Editing a minibinder against a Phytophthora E3 ligase

The target is an E3 ubiquitin-protein ligase from Phytophthora, or possibly one domain of it: MAARDACWWLSPWKKLDQEWQAACARGQQQLAKVADSVQKTTLDEKRRQRYEMILLEVLSMYEHELVAKSLIASDIFECFKHETVTIYLASWQMQPHIDRQRLEELETLIQNDLHYQTQKPRR

The starting design is a 66-residue minibinder: MSEEEKKESLEKIIKELEELKEKASGELREEIEETIYALKANEGNVTGNILYIAKLLLSAVKKRMQ

In silico complex, binder last:
């Protein structure tokens, strides 16, 4: 089946693209929320630098994944082999540059630090 | 990189994935099996893009198994 005449991968790819766009929007909203909290909170320079490095690490993951997805998108429309398209879709779904465990760790670190600002224990 | 070097490189990546599959279970094991199947289907004509993607998939599997 020629990819030009019957693009069997367009429907599954569109679903995966929508999931990717939704994930990016959620990430953007979380980063904006953290940035707003930092602006409203008086932080020493060391903590501010740490938050900046965390935000840059997260951004780097998404930027690299976007580059990989752009490469797939530019090539998939000229690809006539079913097997090549299959590996492109698998990579799109797996999101190899997005380290989910690391993202959970970074979110927890930020949440714990923000809670400390509002809940200082009595001693 | 020559066509022979690309094929050898892909074969090495597939071998590493098969070894990781033996240590994996559940959904991750199934994803590795599907990845190996798709990569083997591309052994006849290994392009630079296929090799790049294969390296990314191997790295992602290794991270999930840490």
């Amino acid at each position: 089946m020629a990819a030009r005449d019957a693009c069997w991968w367009l429907s599954p790819w569109k679903k995966l693209d929508q999931e990717w766009q939704a994930a990016c929007a959620r990430g953007q909203q979380q980063l904006a929320k953290v940035a707003d909290s930092v602006q409203k909170t008086t932080l020493d320079e060391k903590r501010r630098q740490r938050y900046e490095m965390i935000l840059l690490e997260v951004l780097s993951m998404y930027e690299h994944e976007l580059v990989a997805k752009s490469l797939i998108a530019s090539d998939i429309f000229e690809c006539f082999k079913h097997e090549t398209v299959t590996i492109y879709l698998a990579s799109w779904q797996m999101q190899p540059h997005i380290d989910r465990q690391r993202l959970e760790e970074l979110e927890t670190l930020i949440q714990n630090d923000l809670h400390y600002q509002t809940q200082k224990p009595r001693r | 990189m020559s066509e022979e070097e690309k094929k050898e490189s892909l074969e090495k990546i597939i071998k590493e994935l098969e070894e990781l599959k033996e240590k994996a279970s559940g959904e991750l094991r199934e994803e590795i099996e599907e990845t190996i199947y798709a990569l083997k289907a591309n052994e006849g004509n290994v392009t630079g893009n296929i090799l790049y993607i294969a390296k990314l998939l191997l790295s992602a599997v290794k991270k999930r198994m840490q």

All structures and binding changes described here are predictions, not measurements.

The first mutant, L56Y, is computed to be unfavorable. Leu56, on the binder's third helix, rests against Pro96 and His97 in a target loop. With tyrosine there, the binder cannot be placed reliably, perhaps because the larger, more polar ring fits the loop poorly. The starting design remains the incumbent, the best so far.

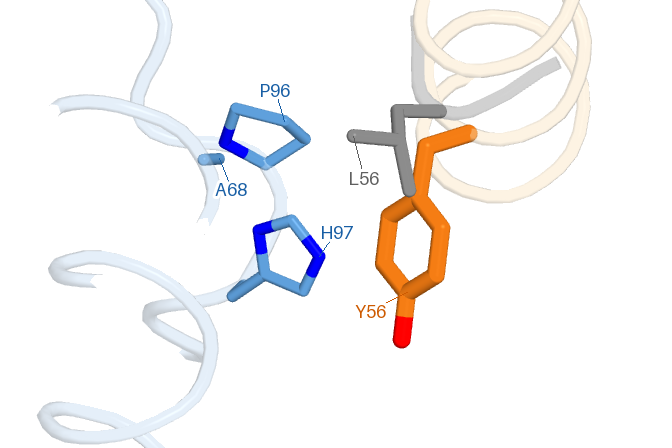
L56Y near target Ala68, Pro96 and His97, with the old side chain gray, the new one orange and target residues blue. Dashes in these pictures mark polar contacts in a single prediction; some don't hold up in repeat predictions, and the text doesn't count them.

I50A/L57P is a predicted loss. Both third-helix positions had touched the target, Ile50 at Thr84 and Leu57 at Ile87 and Ser91, and the mutant has no dependable docking. Proline probably disrupts the helix, though shortening Ile50 may also cost something.

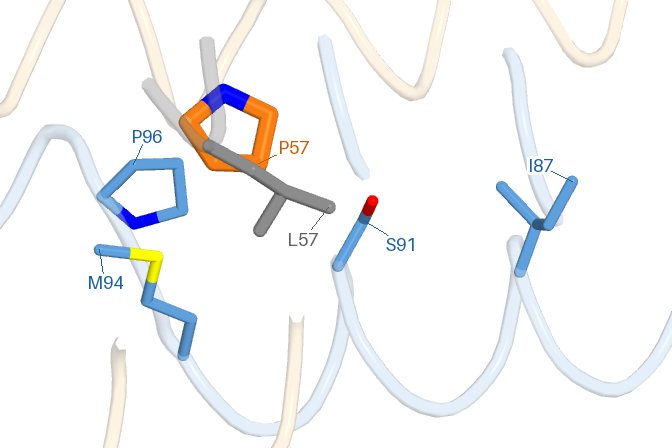
L57P beside target Ile87, Ser91, Met94 and Pro96.

A41G/L57F is predicted to be helpful and becomes the incumbent. On the second helix, Gly41 trades alanine's contact with target Glu83 for a backbone hydrogen bond to Lys81. Phe57 lies against target Ala90 and Met94, where leucine met Ile87 and Ser91, and binder Arg64 now reaches Met94 too. Aromatic rings pair well with methionine, but either edit could be responsible.

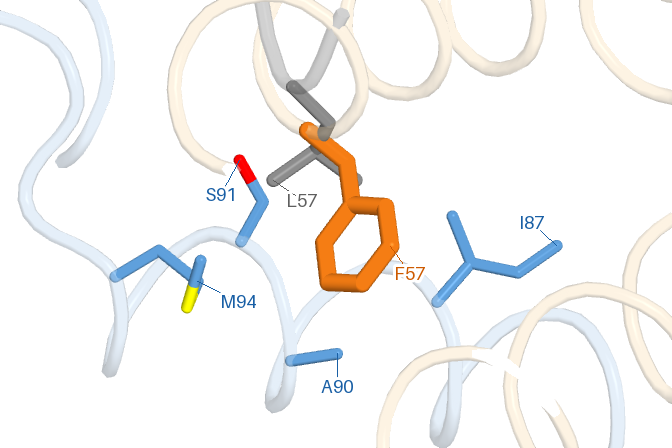
L57F among target Ile87, Ala90, Ser91 and Met94.

With K63R, predicted affinity is higher, and the edit is kept. Near the end of the binder's third helix, lysine already donated a hydrogen bond to the backbone of target Pro96. Arginine preserves it and adds packing and a salt bridge with target Asp99. Its broad, charged tip seems able to serve both partners at once.

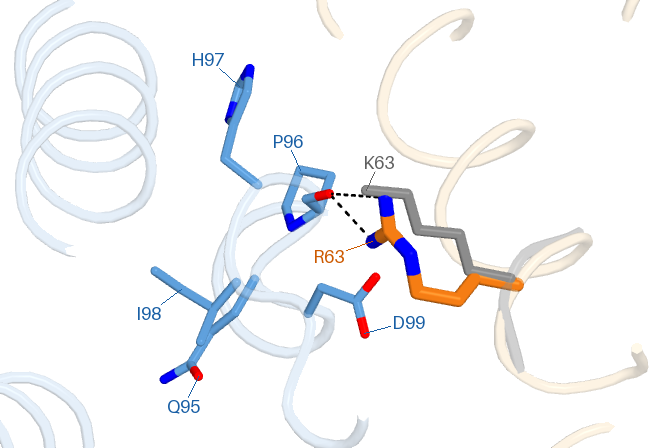
K63R along the target loop from Gln95 to Asp99.

A60L/R63K is a large predicted loss. Binder Ala60 sat against target Met94 and Pro96, and the mutant's placement is uncertain. Returning to lysine undoes the previous gain, while leucine may be too bulky for alanine's space. The two effects cannot be separated.

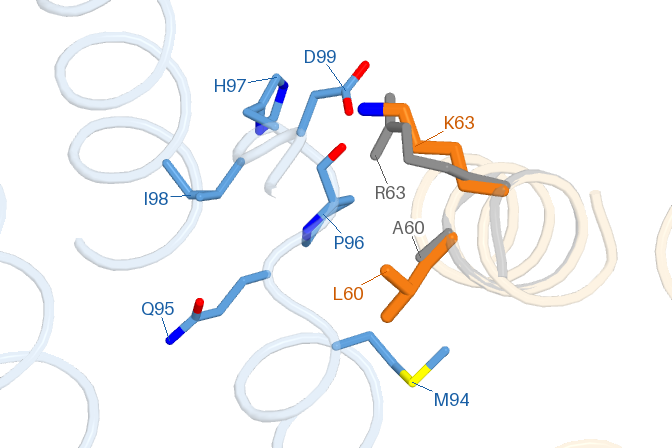
A60L/R63K laid onto the earlier design's pose, beside target residues Met94 to Asp99.

I53F gives a poorer predicted binder. In the middle of the third helix, Ile53 touched target Leu71, Ile72, Ile87 and Tyr88. The ring adds Ala68 and Ser91 but leaves Ile87, and binder Asn49 loses its contact with Leu71. In this setting, the new packing apparently does not repay what it displaces.

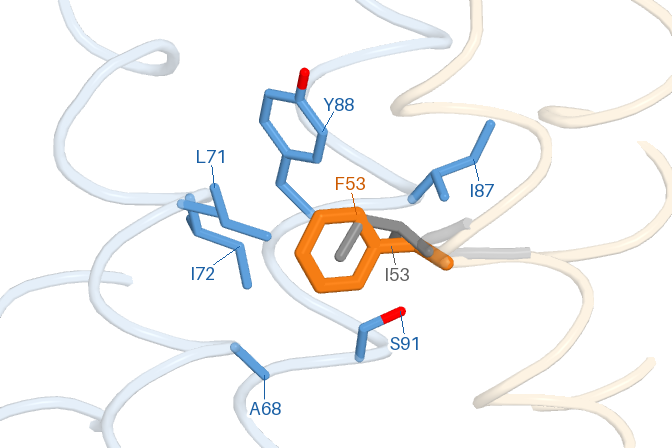
I53F with target Ala68, Leu71, Ile72, Ile87, Tyr88 and Ser91.

I32V/S59K is computed to be favorable, and both edits carry forward. Position 32, on the second helix, has no lasting contact with the target before or after. On the third helix, Lys59 only grazes target Pro96 and His97, where serine had no consistent partner. These contacts do little to explain the gain.

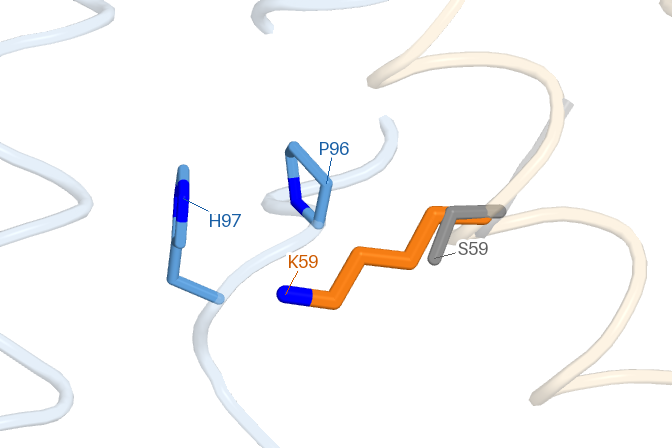
S59K next to target Pro96 and His97.

N42A is a predicted gain and joins the incumbent. On the second helix, Asn42 formed a hydrogen bond to target Thr84, whereas alanine just brushes Glu83 and Ile87. Binder Gly41 also loses its bond to target Lys81, and binder Ile50 its contact with Tyr88. Lost contacts do not explain an improvement, although asparagine's bond may not have repaid the cost of shedding water.

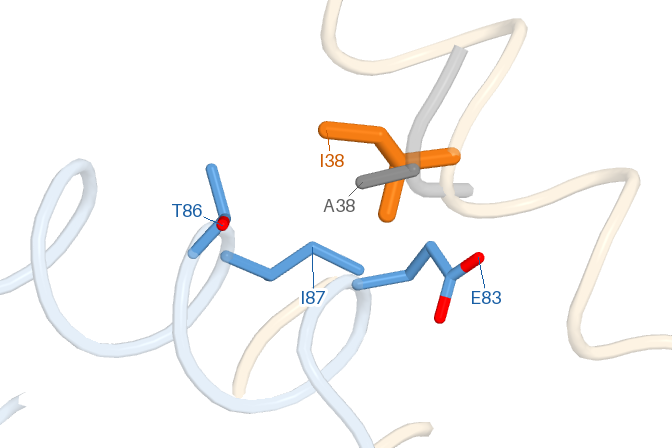
N42A near target Lys81, Glu83, Thr84 and Ile87.

For I53F/F57L, predicted affinity is lower. Moving the aromatic ring a turn back along the helix again exchanges target Ile87 for Ala68 and Ser91 at position 53, while Leu57 keeps target Ser91 and Met94 but loses Ala90. Binder Ala38, Asn49 and Ile50 also give up contacts, which suggests a looser fit beyond the edited sites.

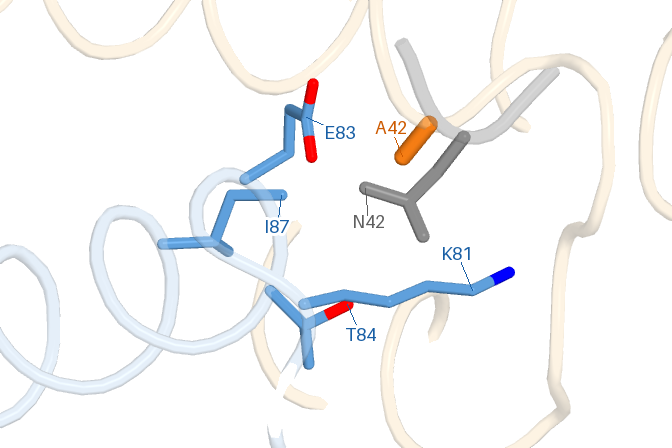

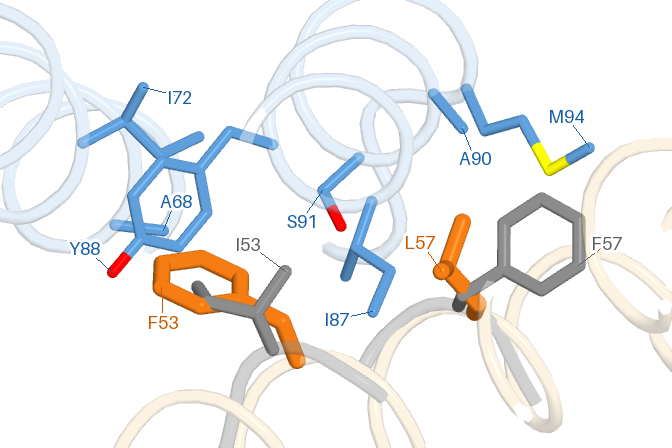

I53F/F57L with target Ala68, Ile72, Ile87, Tyr88, Ala90, Ser91 and Met94.

I53F alone, now in a design carrying I32V/N42A/S59K, is predicted to be harmless but no improvement, so the incumbent stands. The ring meets the same target residues as before. This time binder Asn49, on leaving target Leu71, packs against Tyr88 and forms a hydrogen bond to it. That may offset the contacts lost between binder Ile50 and Thr84, and binder Phe57 and Ser91.

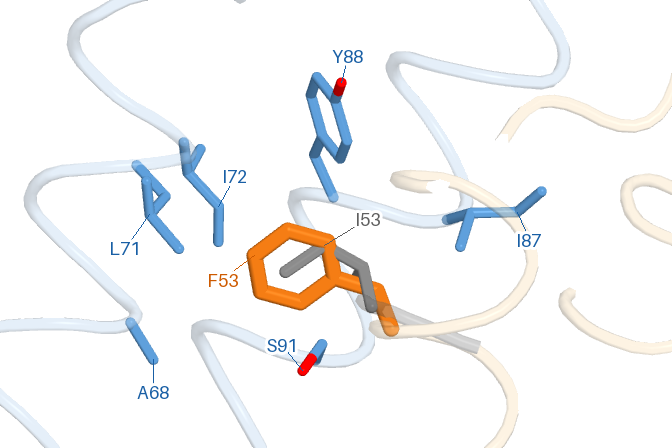
I53F surrounded by target Ala68, Leu71, Ile72, Ile87, Tyr88 and Ser91.

F57L by itself is predicted to be very harmful. Binder Phe57 covered target Ala90, Ser91 and Met94, and with leucine no trustworthy complex emerges. This single edit shows that the incumbent depends on the ring, probably because its broad face covers that stretch of helix better than leucine can.

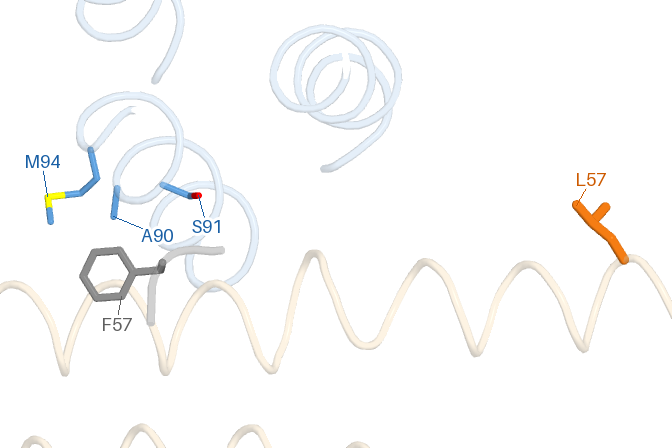
F57L laid onto the earlier design's pose, with target Ala90, Ser91 and Met94.

L28Y/E31P is computed to be unfavorable. Early in the binder's second helix, Leu28 lightly touched target Met94 and Glu31 leaned on Ala90. Neither replacement holds a regular contact. Proline may distort the helix, and tyrosine may fit poorly where leucine sat.

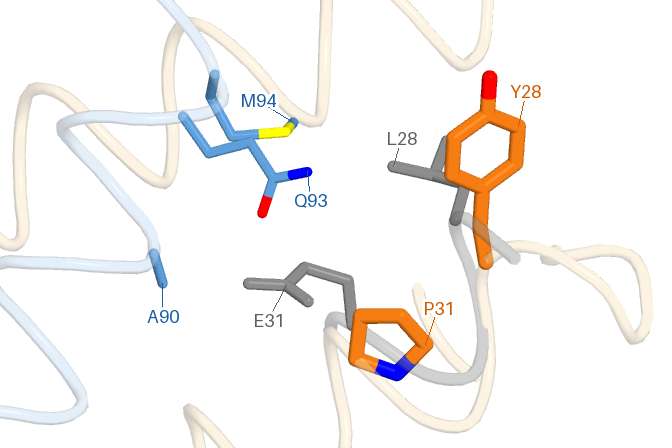
L28Y/E31P near target Ala90, Gln93 and Met94.

L28M/N49Q makes a much poorer predicted binder. Met28 meets target Met94 more fully than leucine did, but on the third helix Gln49 shifts from target Leu71 to Asp75, and binder Ile53 loses Leu71 as well. Uncovering that hydrophobic side chain is a plausible cause, although neither edit is tested alone.

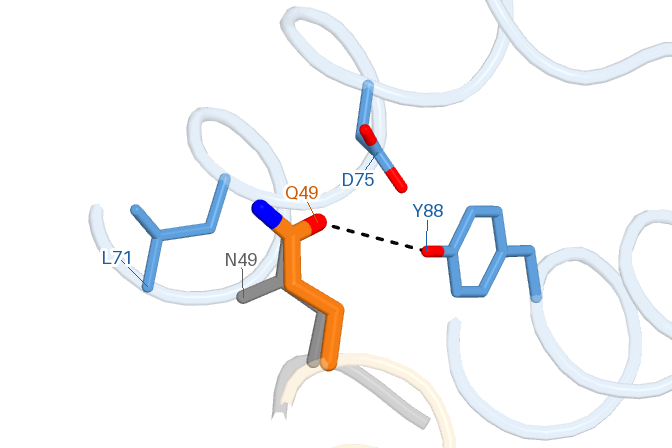
N49Q beside target Leu71, Asp75 and Tyr88.

With L28F/E31D, predicted affinity is far lower. The original residues lay by target Met94 and Ala90, and the mutant cannot be positioned with confidence. Aspartate is shorter than glutamate and less suited to a helix, and phenylalanine may crowd its neighbors, but both explanations are tentative.

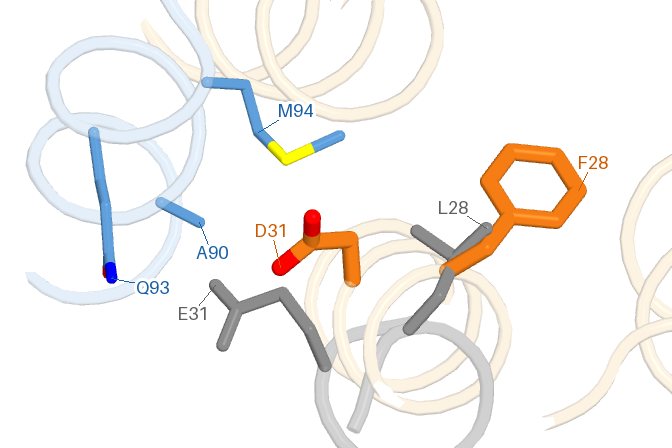
L28F/E31D laid onto the earlier design's pose, near target Ala90, Gln93 and Met94.

E31L/N49R/I53F is a predicted gain and becomes the incumbent. Leu31 replaces a charge beside target Ala90 with a hydrophobic group that also reaches Met94. Arg49 keeps asparagine's contact with target Leu71, bonds to its backbone, lies against Tyr88 and forms a salt bridge with Asp75. Phe53 makes its familiar contacts, but now position 49 stays on Leu71, which may be why the ring is accommodated. Binder Leu28 and Thr35 also settle against Met94 and Ala90, respectively. The credit belongs to the three edits together.

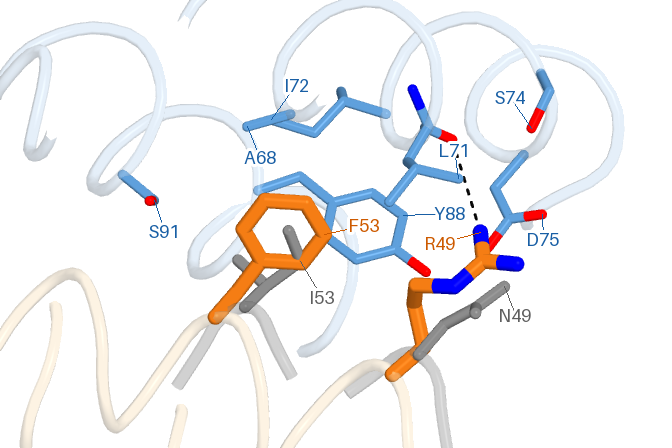
N49R/I53F with target Ala68, Leu71, Ile72, Ser74, Asp75, Tyr88 and Ser91.

This last mutant is the best overall and a far better predicted binder than the start. It carries E31L/I32V/A41G/N42A/N49R/I53F/L57F/S59K/K63R, and its modelled interface is a confident one.

The final sequence is: MSEEEKKESLEKIIKELEELKEKASGELRELVEETIYALKGAEGNVTGRILYFAKLFLKAVKRRMQ

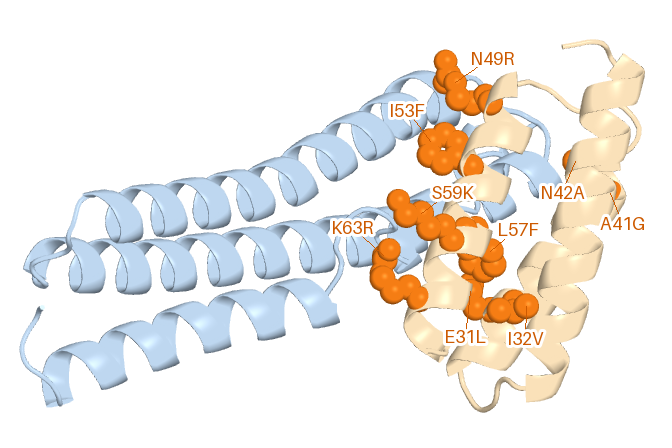
The whole final complex, with the target pale blue, the binder pale orange and side chains that differ from the start as orange spheres.

The predictions favor a hydrophobic center with arginines at its edges. Target Ala90 and Met94 are best covered by phenylalanine at binder position 57, with leucines at 28 and 31 alongside. Binder position 53 needs a hydrophobic side chain against target Leu71, Ile72 and Tyr88. Isoleucine serves, while phenylalanine is part of a gain only with Leu31 and Arg49. Binder Arg49 and Arg63 each combine hydrogen bonding to the target backbone with a nearby aspartate, Asp75 and Asp99 respectively.

They also favor keeping leucine at binder position 56 and small residues at 38, 41, 42 and 60, though among those four only 42 is tested alone. The things to avoid appear to be proline in the interface helices, aromatic rings at 28, a smaller side chain at 57, and edits that pull the binder away from target Leu71.